Target, an S100 calcium-binding protein from *Rattus norvegicus*: MAQNLTSTEQEIMELLMILQEFSVKKIDKLDVQEVKRLFREELPNFLKAMDEATKNKILNDKGKEMPFDEIWDMIGRMALEYRKKNSNALKD
Starting binder, an 81-residue minibinder: SSEAREEFIRGFFELIDLLKQIDAQGPNASDELIDAFAAAYRFLRRSEGAAKFGPRIDAILERVREFAGEGVYREILRRAA

The predicted pose of the binder on its target:
Amino acid sequence: MAQNLTSTEQEIMELLMILQEFSVKKIDKLDVQEVKRLFREELPNFLKAMDEATKNKILNDKGKEMPFDEIWDMIGRMALEYRKKNSNALKD
Amino acid sequence: SSEAREEFIRGFFELIDLLKQIDAQGPNASDELIDAFAAAYRFLRRSEGAAKFGPRIDAILERVREFAGEGVYREILRRAA
Repeated sequence: MAQNLTSTEQEIMELLMILQEFSVKKIDKLDVQEVKRLFREELPNFLKAMDEATKNKILNDKGKEMPFDEIWDMIGRMALEYRKKNSNALKD
Repeated sequence: SSEAREEFIRGFFELIDLLKQIDAQGPNASDELIDAFAAAYRFLRRSEGAAKFGPRIDAILERVREFAGEGVYREILRRAA
């Protein structure tokens, strides 16, 4: 069943297209190496803004694969944290 | 346009589905699957969306080389030309 997507929905689907590119070994999941590439290539400013404890937990959890719903939740949390830490820039 | 953008999104995920099928068949990917992949790839590369997403579409094609080998990869390129 085909349905017309709103502009916002199209933006969200394009984000999923980007995530899908990094899913090499197991489609719809990213291993640790793939998550590292995604963050460094697509989200470097968000990654730089993360506290070191959270960053280490994500990047050093060997053997754990991250399904797209967890990655989606993490990206959303990263964006909100970036906004919070950079509120002075937004006020300018 | 909104319609062209939506067609591009649909085509992209069709290409992903075809990649999954190529992964399952490996070097023995069927002629029909190779044709379908090549056609989808050509459509996407010729779309307006390729200005932004071309490198990503090309990365998907490179995964064919990894999953199915050089022969399938080059045959897709030949048919997509």

The site lay mostly on one target helix, where M13, L16, M17, I18 and F22 offered greasy surface and E14 and E21 carried negative charge. The loop that followed, S23 to I27, added V24 and two lysines, K25 and K26. Farther along the chain were R37, E41 and E42, and near the start were Q3 and N4. S100 proteins are small, helical calcium sensors.

Nothing here was measured: the structures were computed, and each effect came from comparing a prediction model's scores for the interface. At the outset the model gave no trustworthy placement for the starting binder, so its contacts could not be read. The starting binder was the first running best.

Trial 1 made three mutations in the binder's helix 1: E to S at position 6, I to Q at position 9 and F to R at position 12. What the old side chains touched was unknown. The variant came out behind the running best in the prediction, and the starting design was kept. The new residues had no dependable placement either. One possible reason is that R12 put a charge where a greasy ring had been.

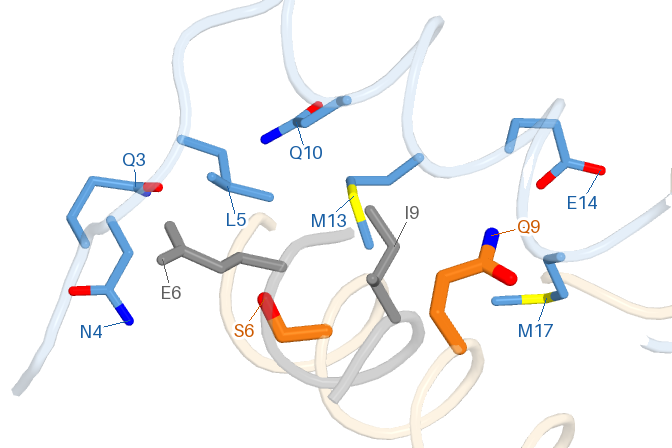
Binder mutations I9Q and E6S, with the old side chains in gray, the new ones in orange and target residues including Q10, M13 and M17 in blue. Each close-up shows one of several predicted models, with close polar atoms joined by dashes; the text goes by what most predictions agree on, which may be fewer bonds.

Trial 2 combined E to L at position 6 and F to H at position 12, both in helix 1, with K to P at position 52 in helix 3. The old contacts were still unreadable. Predicted affinity was lower than for the running best, which stayed in place. No reliable pose emerged. Proline disfavors the interior of a helix, so P52 may have disturbed helix 3, but the three mutations were not separated.

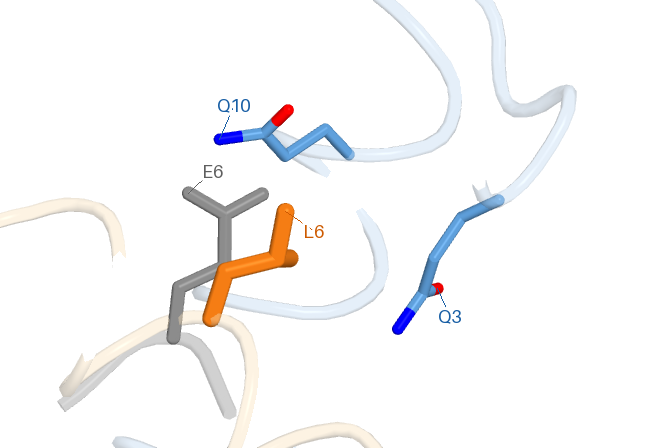
Binder mutation E6L near target residues Q3 and Q10, with the earlier binder laid onto the new pose.

Trial 3 changed E to A at position 6 and I to R at position 9 in helix 1, and R to L at position 56 in helix 3. Again, there were no earlier contacts to consult. The modelled interaction got weaker, and the starting design remained the running best. The new pose was not trustworthy. L56 gave up a positive charge facing a target surface rich in glutamates, which may have contributed.

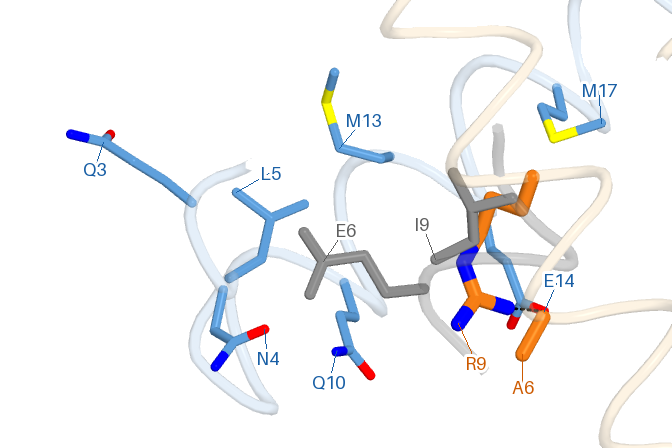
Binder mutations I9R and E6A, with target residues including Q3, Q10, E14 and M17.

Trial 4 paired R to Y at position 5 in helix 1 with R to K at position 56 in helix 3. Neither arginine had a readable contact beforehand. This pair also fell behind the running best in the prediction and was dropped. With no dependable pose, contacts could not explain the result. K56 kept its positive charge, so loss of charge at that position could not be the reason.

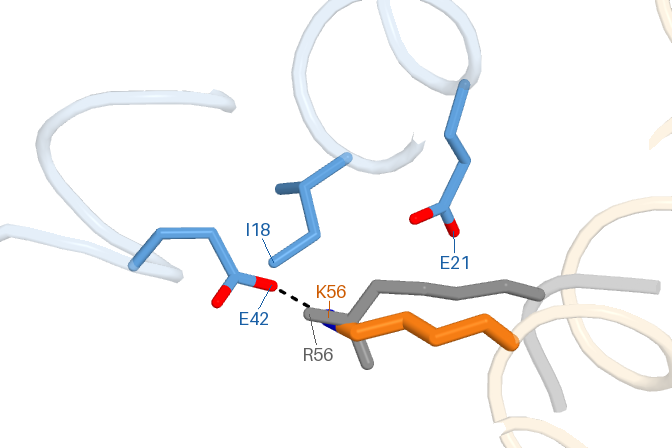
Binder mutation R56K, with target residues I18, E21 and E42.

Trial 5 tested F to Y at position 12 in helix 1 and R to L at position 63 in helix 3, again from a design without readable contacts. Predicted affinity was about level with the running best, so the starting design was retained. This time the contacts could be read: Y12 lay against target M17 and Q20, its side chain hydrogen-bonding to the backbone of M17, while L63 rested on target K25. Y12 kept an aromatic ring, which may be why little was lost.

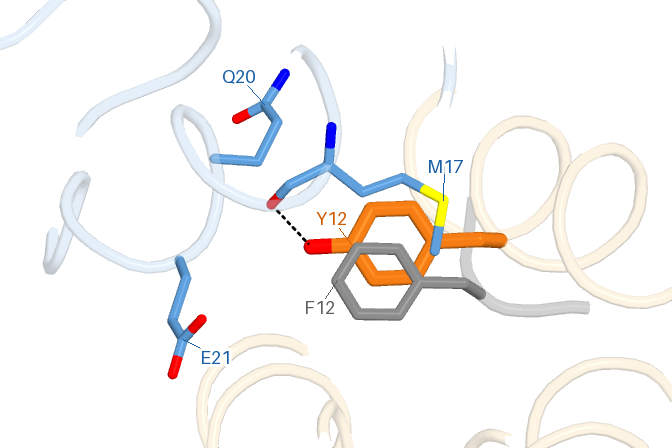
Binder mutation F12Y, with target residues M17, Q20 and E21.

Trial 6 carried S to D at position 2 and F to N at position 13, both in helix 1. The running best still gave no view of what either residue touched. The variant ranked lower in the prediction and was set aside, without a reliable pose. N13 replaced a large greasy ring with a small polar group, a plausible handicap beside a hydrophobic patch.

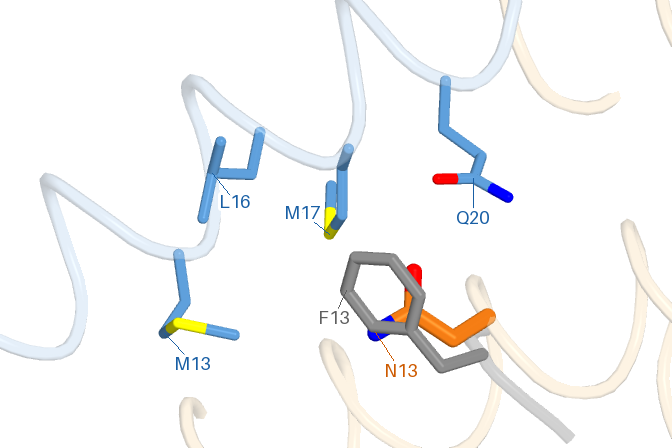
Binder mutation F13N, with target residues M13, L16, M17 and Q20.

Trial 7 made two mutations in helix 3: F to W at position 53 and F to I at position 67. Their earlier contacts were unknown. The variant came out ahead in the prediction and became the running best. It also had a readable pose, in which W53 lay against target E14, M17 and I18, while I67 held no lasting contact with the target. The broad, greasy ring system of W53 probably suited M17 and I18, although the two mutations were not tested apart.

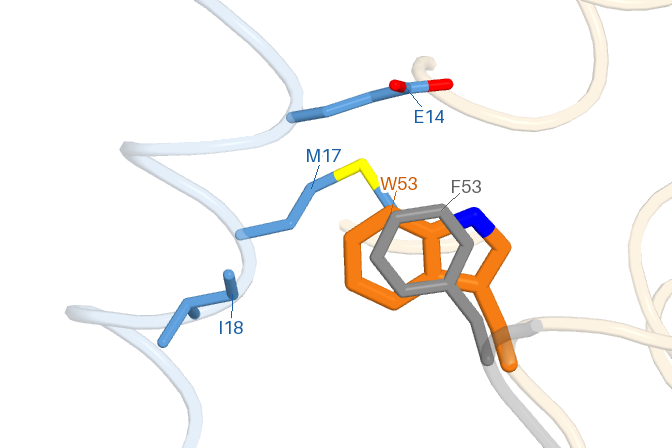
Binder mutation F53W, with target residues E14, M17 and I18.

Trial 8 changed three helix 1 residues: E to Q at position 3, I to V at position 9 and F to L at position 13. In the running best, E3 only grazed target N4, I9 was packed among Q10, M13, E14 and M17, and F13 covered M13, L16, M17 and Q20. The modelled interaction got weaker, and the trial 7 design stayed. The readable pose was lost. V9 and L13 were both smaller than what they replaced, so poorer filling of the hydrophobic patch is a reasonable guess.

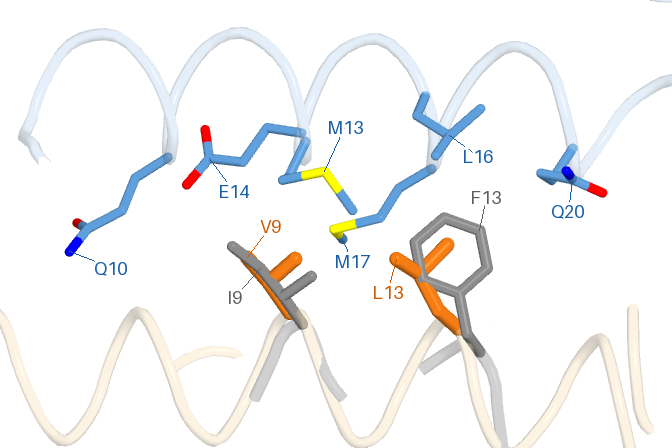
Binder mutations I9V and F13L, with target residues including M13, L16, M17 and Q20.

Trial 9 placed R to K at position 5 and F to W at position 13, both in helix 1. R5 had hydrogen-bonded to target Q10, rested on it, and formed salt bridges with target E11 and E14; F13 had covered M13, L16, M17 and Q20. Predicted affinity was lower, so the running best was unchanged. No reliable pose remained. W13 was still aromatic but bulkier, and may have fitted the pocket less well.

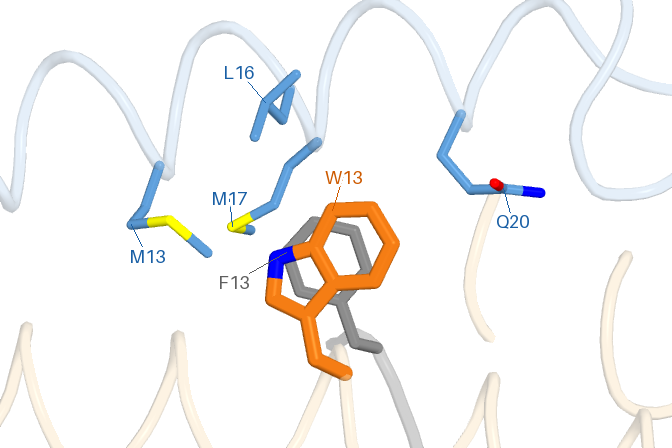
Binder mutation F13W, with target residues M13, L16, M17 and Q20.

Trial 10 made a single mutation, R to Y at position 63 in helix 3. R63 had rested on target V24. Here the prediction put the variant ahead, and it became the running best. Y63 kept V24, added contact with K25, and formed a side-chain hydrogen bond to the backbone of K25. Tyrosine offered both a ring and a polar hydroxyl, which probably suited this mixed surface, and because the mutation stood alone, the gain was its own.

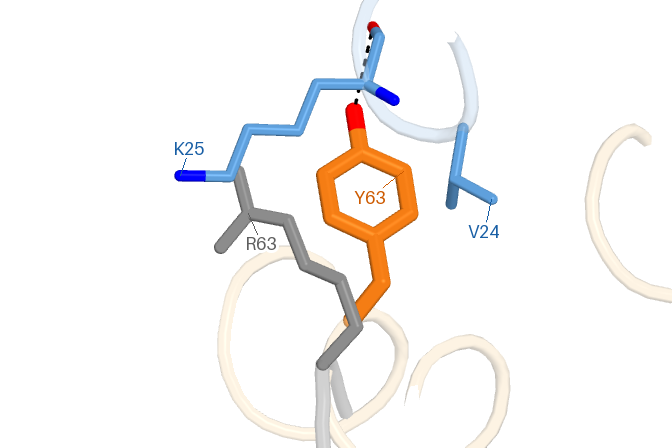
Binder mutation R63Y, with target residues V24 and K25.

Trial 11 combined E to M at position 3 and I to T at position 16 in helix 1 with A to K at position 59 in helix 3. E3 had no lasting target contact, I16 only grazed Q20, and A59 only grazed E21. The variant fell behind in the prediction, leaving the trial 10 design as the running best. Yet T16 now lay against Q20, K59 made a salt bridge with E21, R5 gained one with E11, and M3 grazed N4. These contacts did not explain the weaker result.

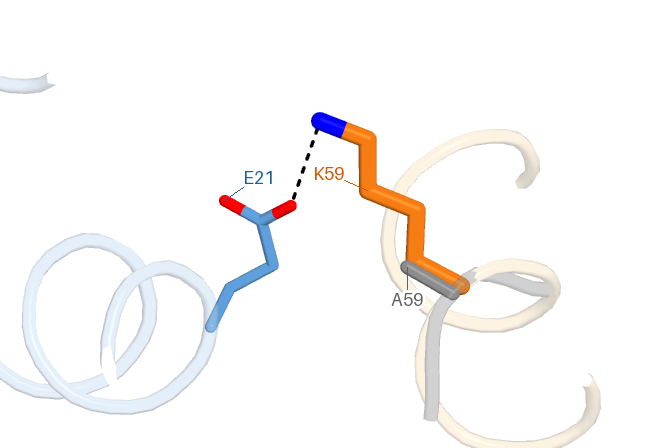
Binder mutation A59K, with target residue E21.

Trial 12 brought I to T at position 16 and A to K at position 59 without the change at position 3. The old residues again made only glancing contact with target Q20 and E21. Predicted affinity was lower once more, and the running best stood. The loss therefore did not require M3. T16 rested on Q20, and K59 packed against E21 and formed a salt bridge with it, but also sat near target R37. Repulsion between those two positive charges may have offset some of the benefit.

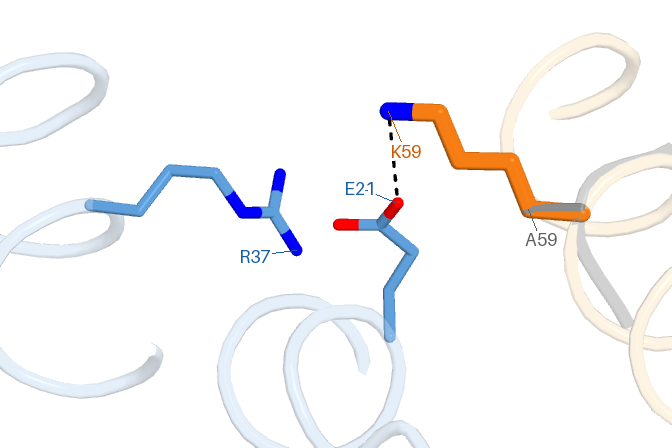
Binder mutation A59K, with target residues E21 and R37.

Trial 13 joined I to E at position 9 with I to T at position 16, both in helix 1. I9 had been packed among target Q10, M13, E14 and M17, while I16 grazed Q20. The modelled interaction got stronger, and both mutations were carried forward. E9 kept only M17, T16 lay against Q20, and the whole pose shifted. R5 now hydrogen-bonded to the backbone of Q3 and touched L5, and K20 reached the backbone of S23. In exchange, S2 lost its hydrogen bonds to Q10 and R5 its salt bridge with E14. The shift may have mattered more than the direct contacts of E9.

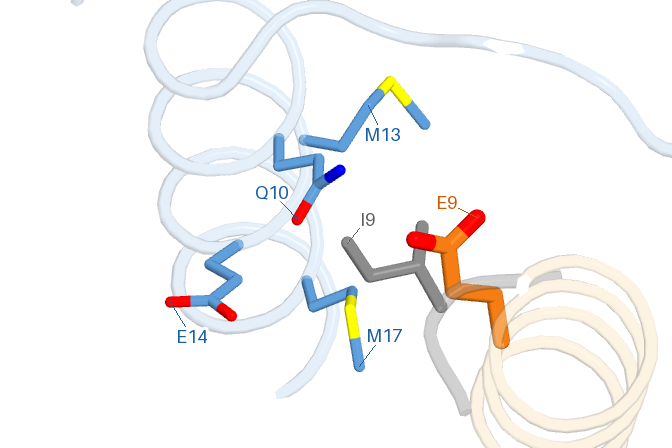
Binder mutation I9E, with target residues Q10, M13, E14 and M17.

Trial 14 set E to F at position 6 and L to M at position 19 in helix 1 beside A to K at position 59 in helix 3. E6 had rested on target Q3 and hydrogen-bonded to its backbone, L19 had packed against V24, and A59 had grazed E21. The variant came out ahead in the prediction, and all three mutations were kept. F6 now touched target A2, M19 stayed on V24, and K59 still only grazed E21. The contacts changed too little to explain the gain or assign it to one mutation.

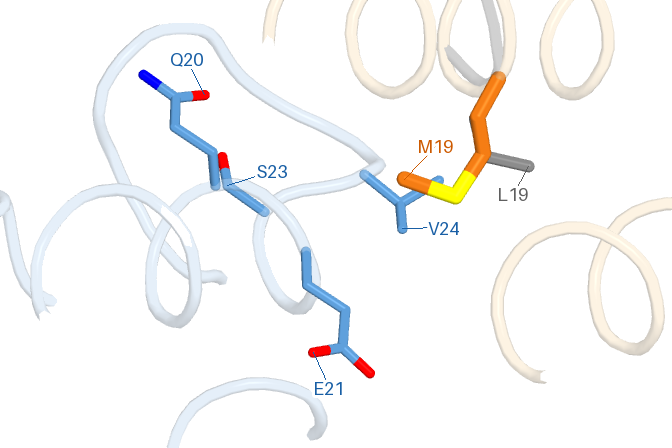
Binder mutation L19M, with target residues Q20, E21, S23 and V24.

Trial 15 changed three helix 3 positions: G to Q at 49, A to E at 51 and I to G at 67. None of the old residues had a lasting target contact. Predicted affinity was higher, and this variant became the running best. The new residues did not touch the target steadily either. Instead, the unchanged Y63 gained contact with target E21 and R37, including a hydrogen bond to R37. The benefit was therefore probably indirect.

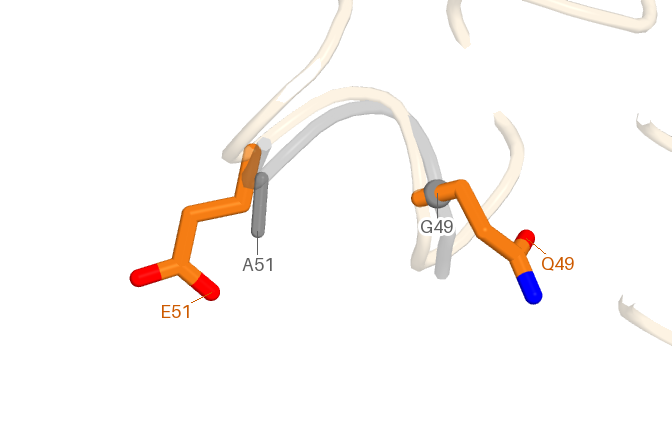
Binder mutations G49Q and A51E, with no target residue close enough to be drawn.

Trial 16 introduced F to T at position 12 and M to V at position 19 in helix 1, and Y to K at position 63 in helix 3. F12 had packed against target M17 and M19 against V24, while Y63 had touched E21, V24 and R37 and hydrogen-bonded to R37. The variant came out far behind in the prediction, and the running best was kept. The dependable pose disappeared. Losing two aromatic rings at once is a likely contributor, though the three mutations were not separated.

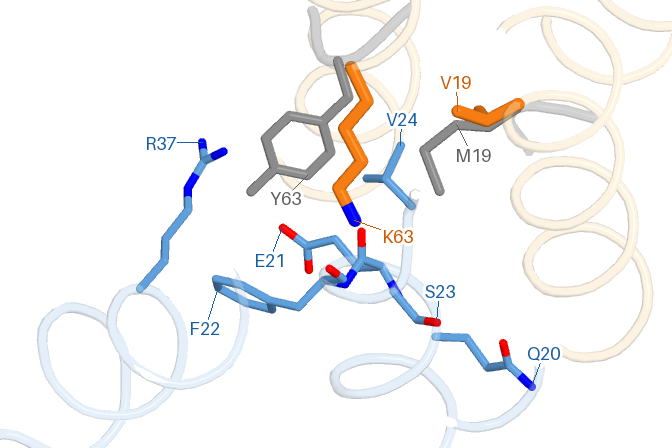
Binder mutations Y63K and M19V, with target residues including E21, V24 and R37 and the variant laid onto the earlier design's pose.

The overall best was the trial 15 design, far ahead of the starting binder in the prediction and with a confidently modelled interface: SSEARFEFERGFFELTDLMKQIDAQGPNASDELIDAFAAAYRFLRRSEQAEKWGPRIDKILEYVREGAGEGVYREILRRAA

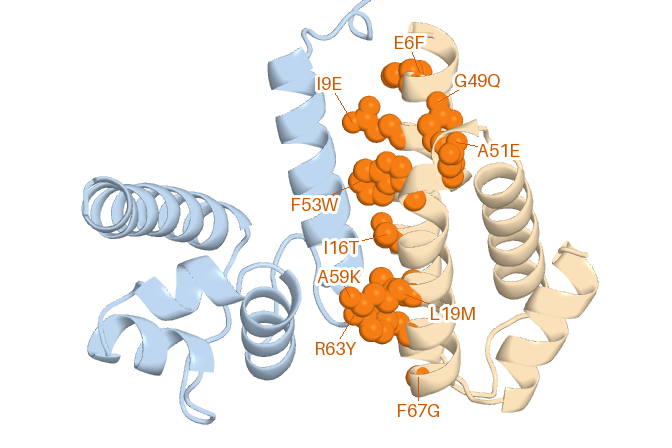
The whole final complex, with the target in pale blue, the binder in pale orange and the side chains that differ from the start as orange spheres.

For this target, the predictions favored a greasy, largely aromatic core. F8, F12 and F13 in helix 1 and W53 in helix 3 covered the surface around target M13, L16, M17 and I18. At position 13, N, L and W all appeared in weaker variants; at position 12, R, H and T did too, while Y came out about level. Those mutations always had partners, so the preference for F was suggestive, not proven.

Around that core, positive side chains suited the target's acids. In the final model, K52 paired with E14, R56 with E21 and E42, and K59 with E21, E41 and E42. K59 nevertheless appeared in two weaker variants before a stronger one, so its value seemed to depend on context. Near the loop, M19 covered V24, K20 bonded with S23 and K26, and D23 paired with K25. Y63 was the best-supported choice, because R to Y was tested alone.

The predictions advised against trading the core rings for small or charged groups, and against placing positive charge near R37 without a compensating acid. They also cautioned against fixed rules at position 9, where Q, R and V came with losses but E with a gain. Whether any of these designs truly binds remained unknown.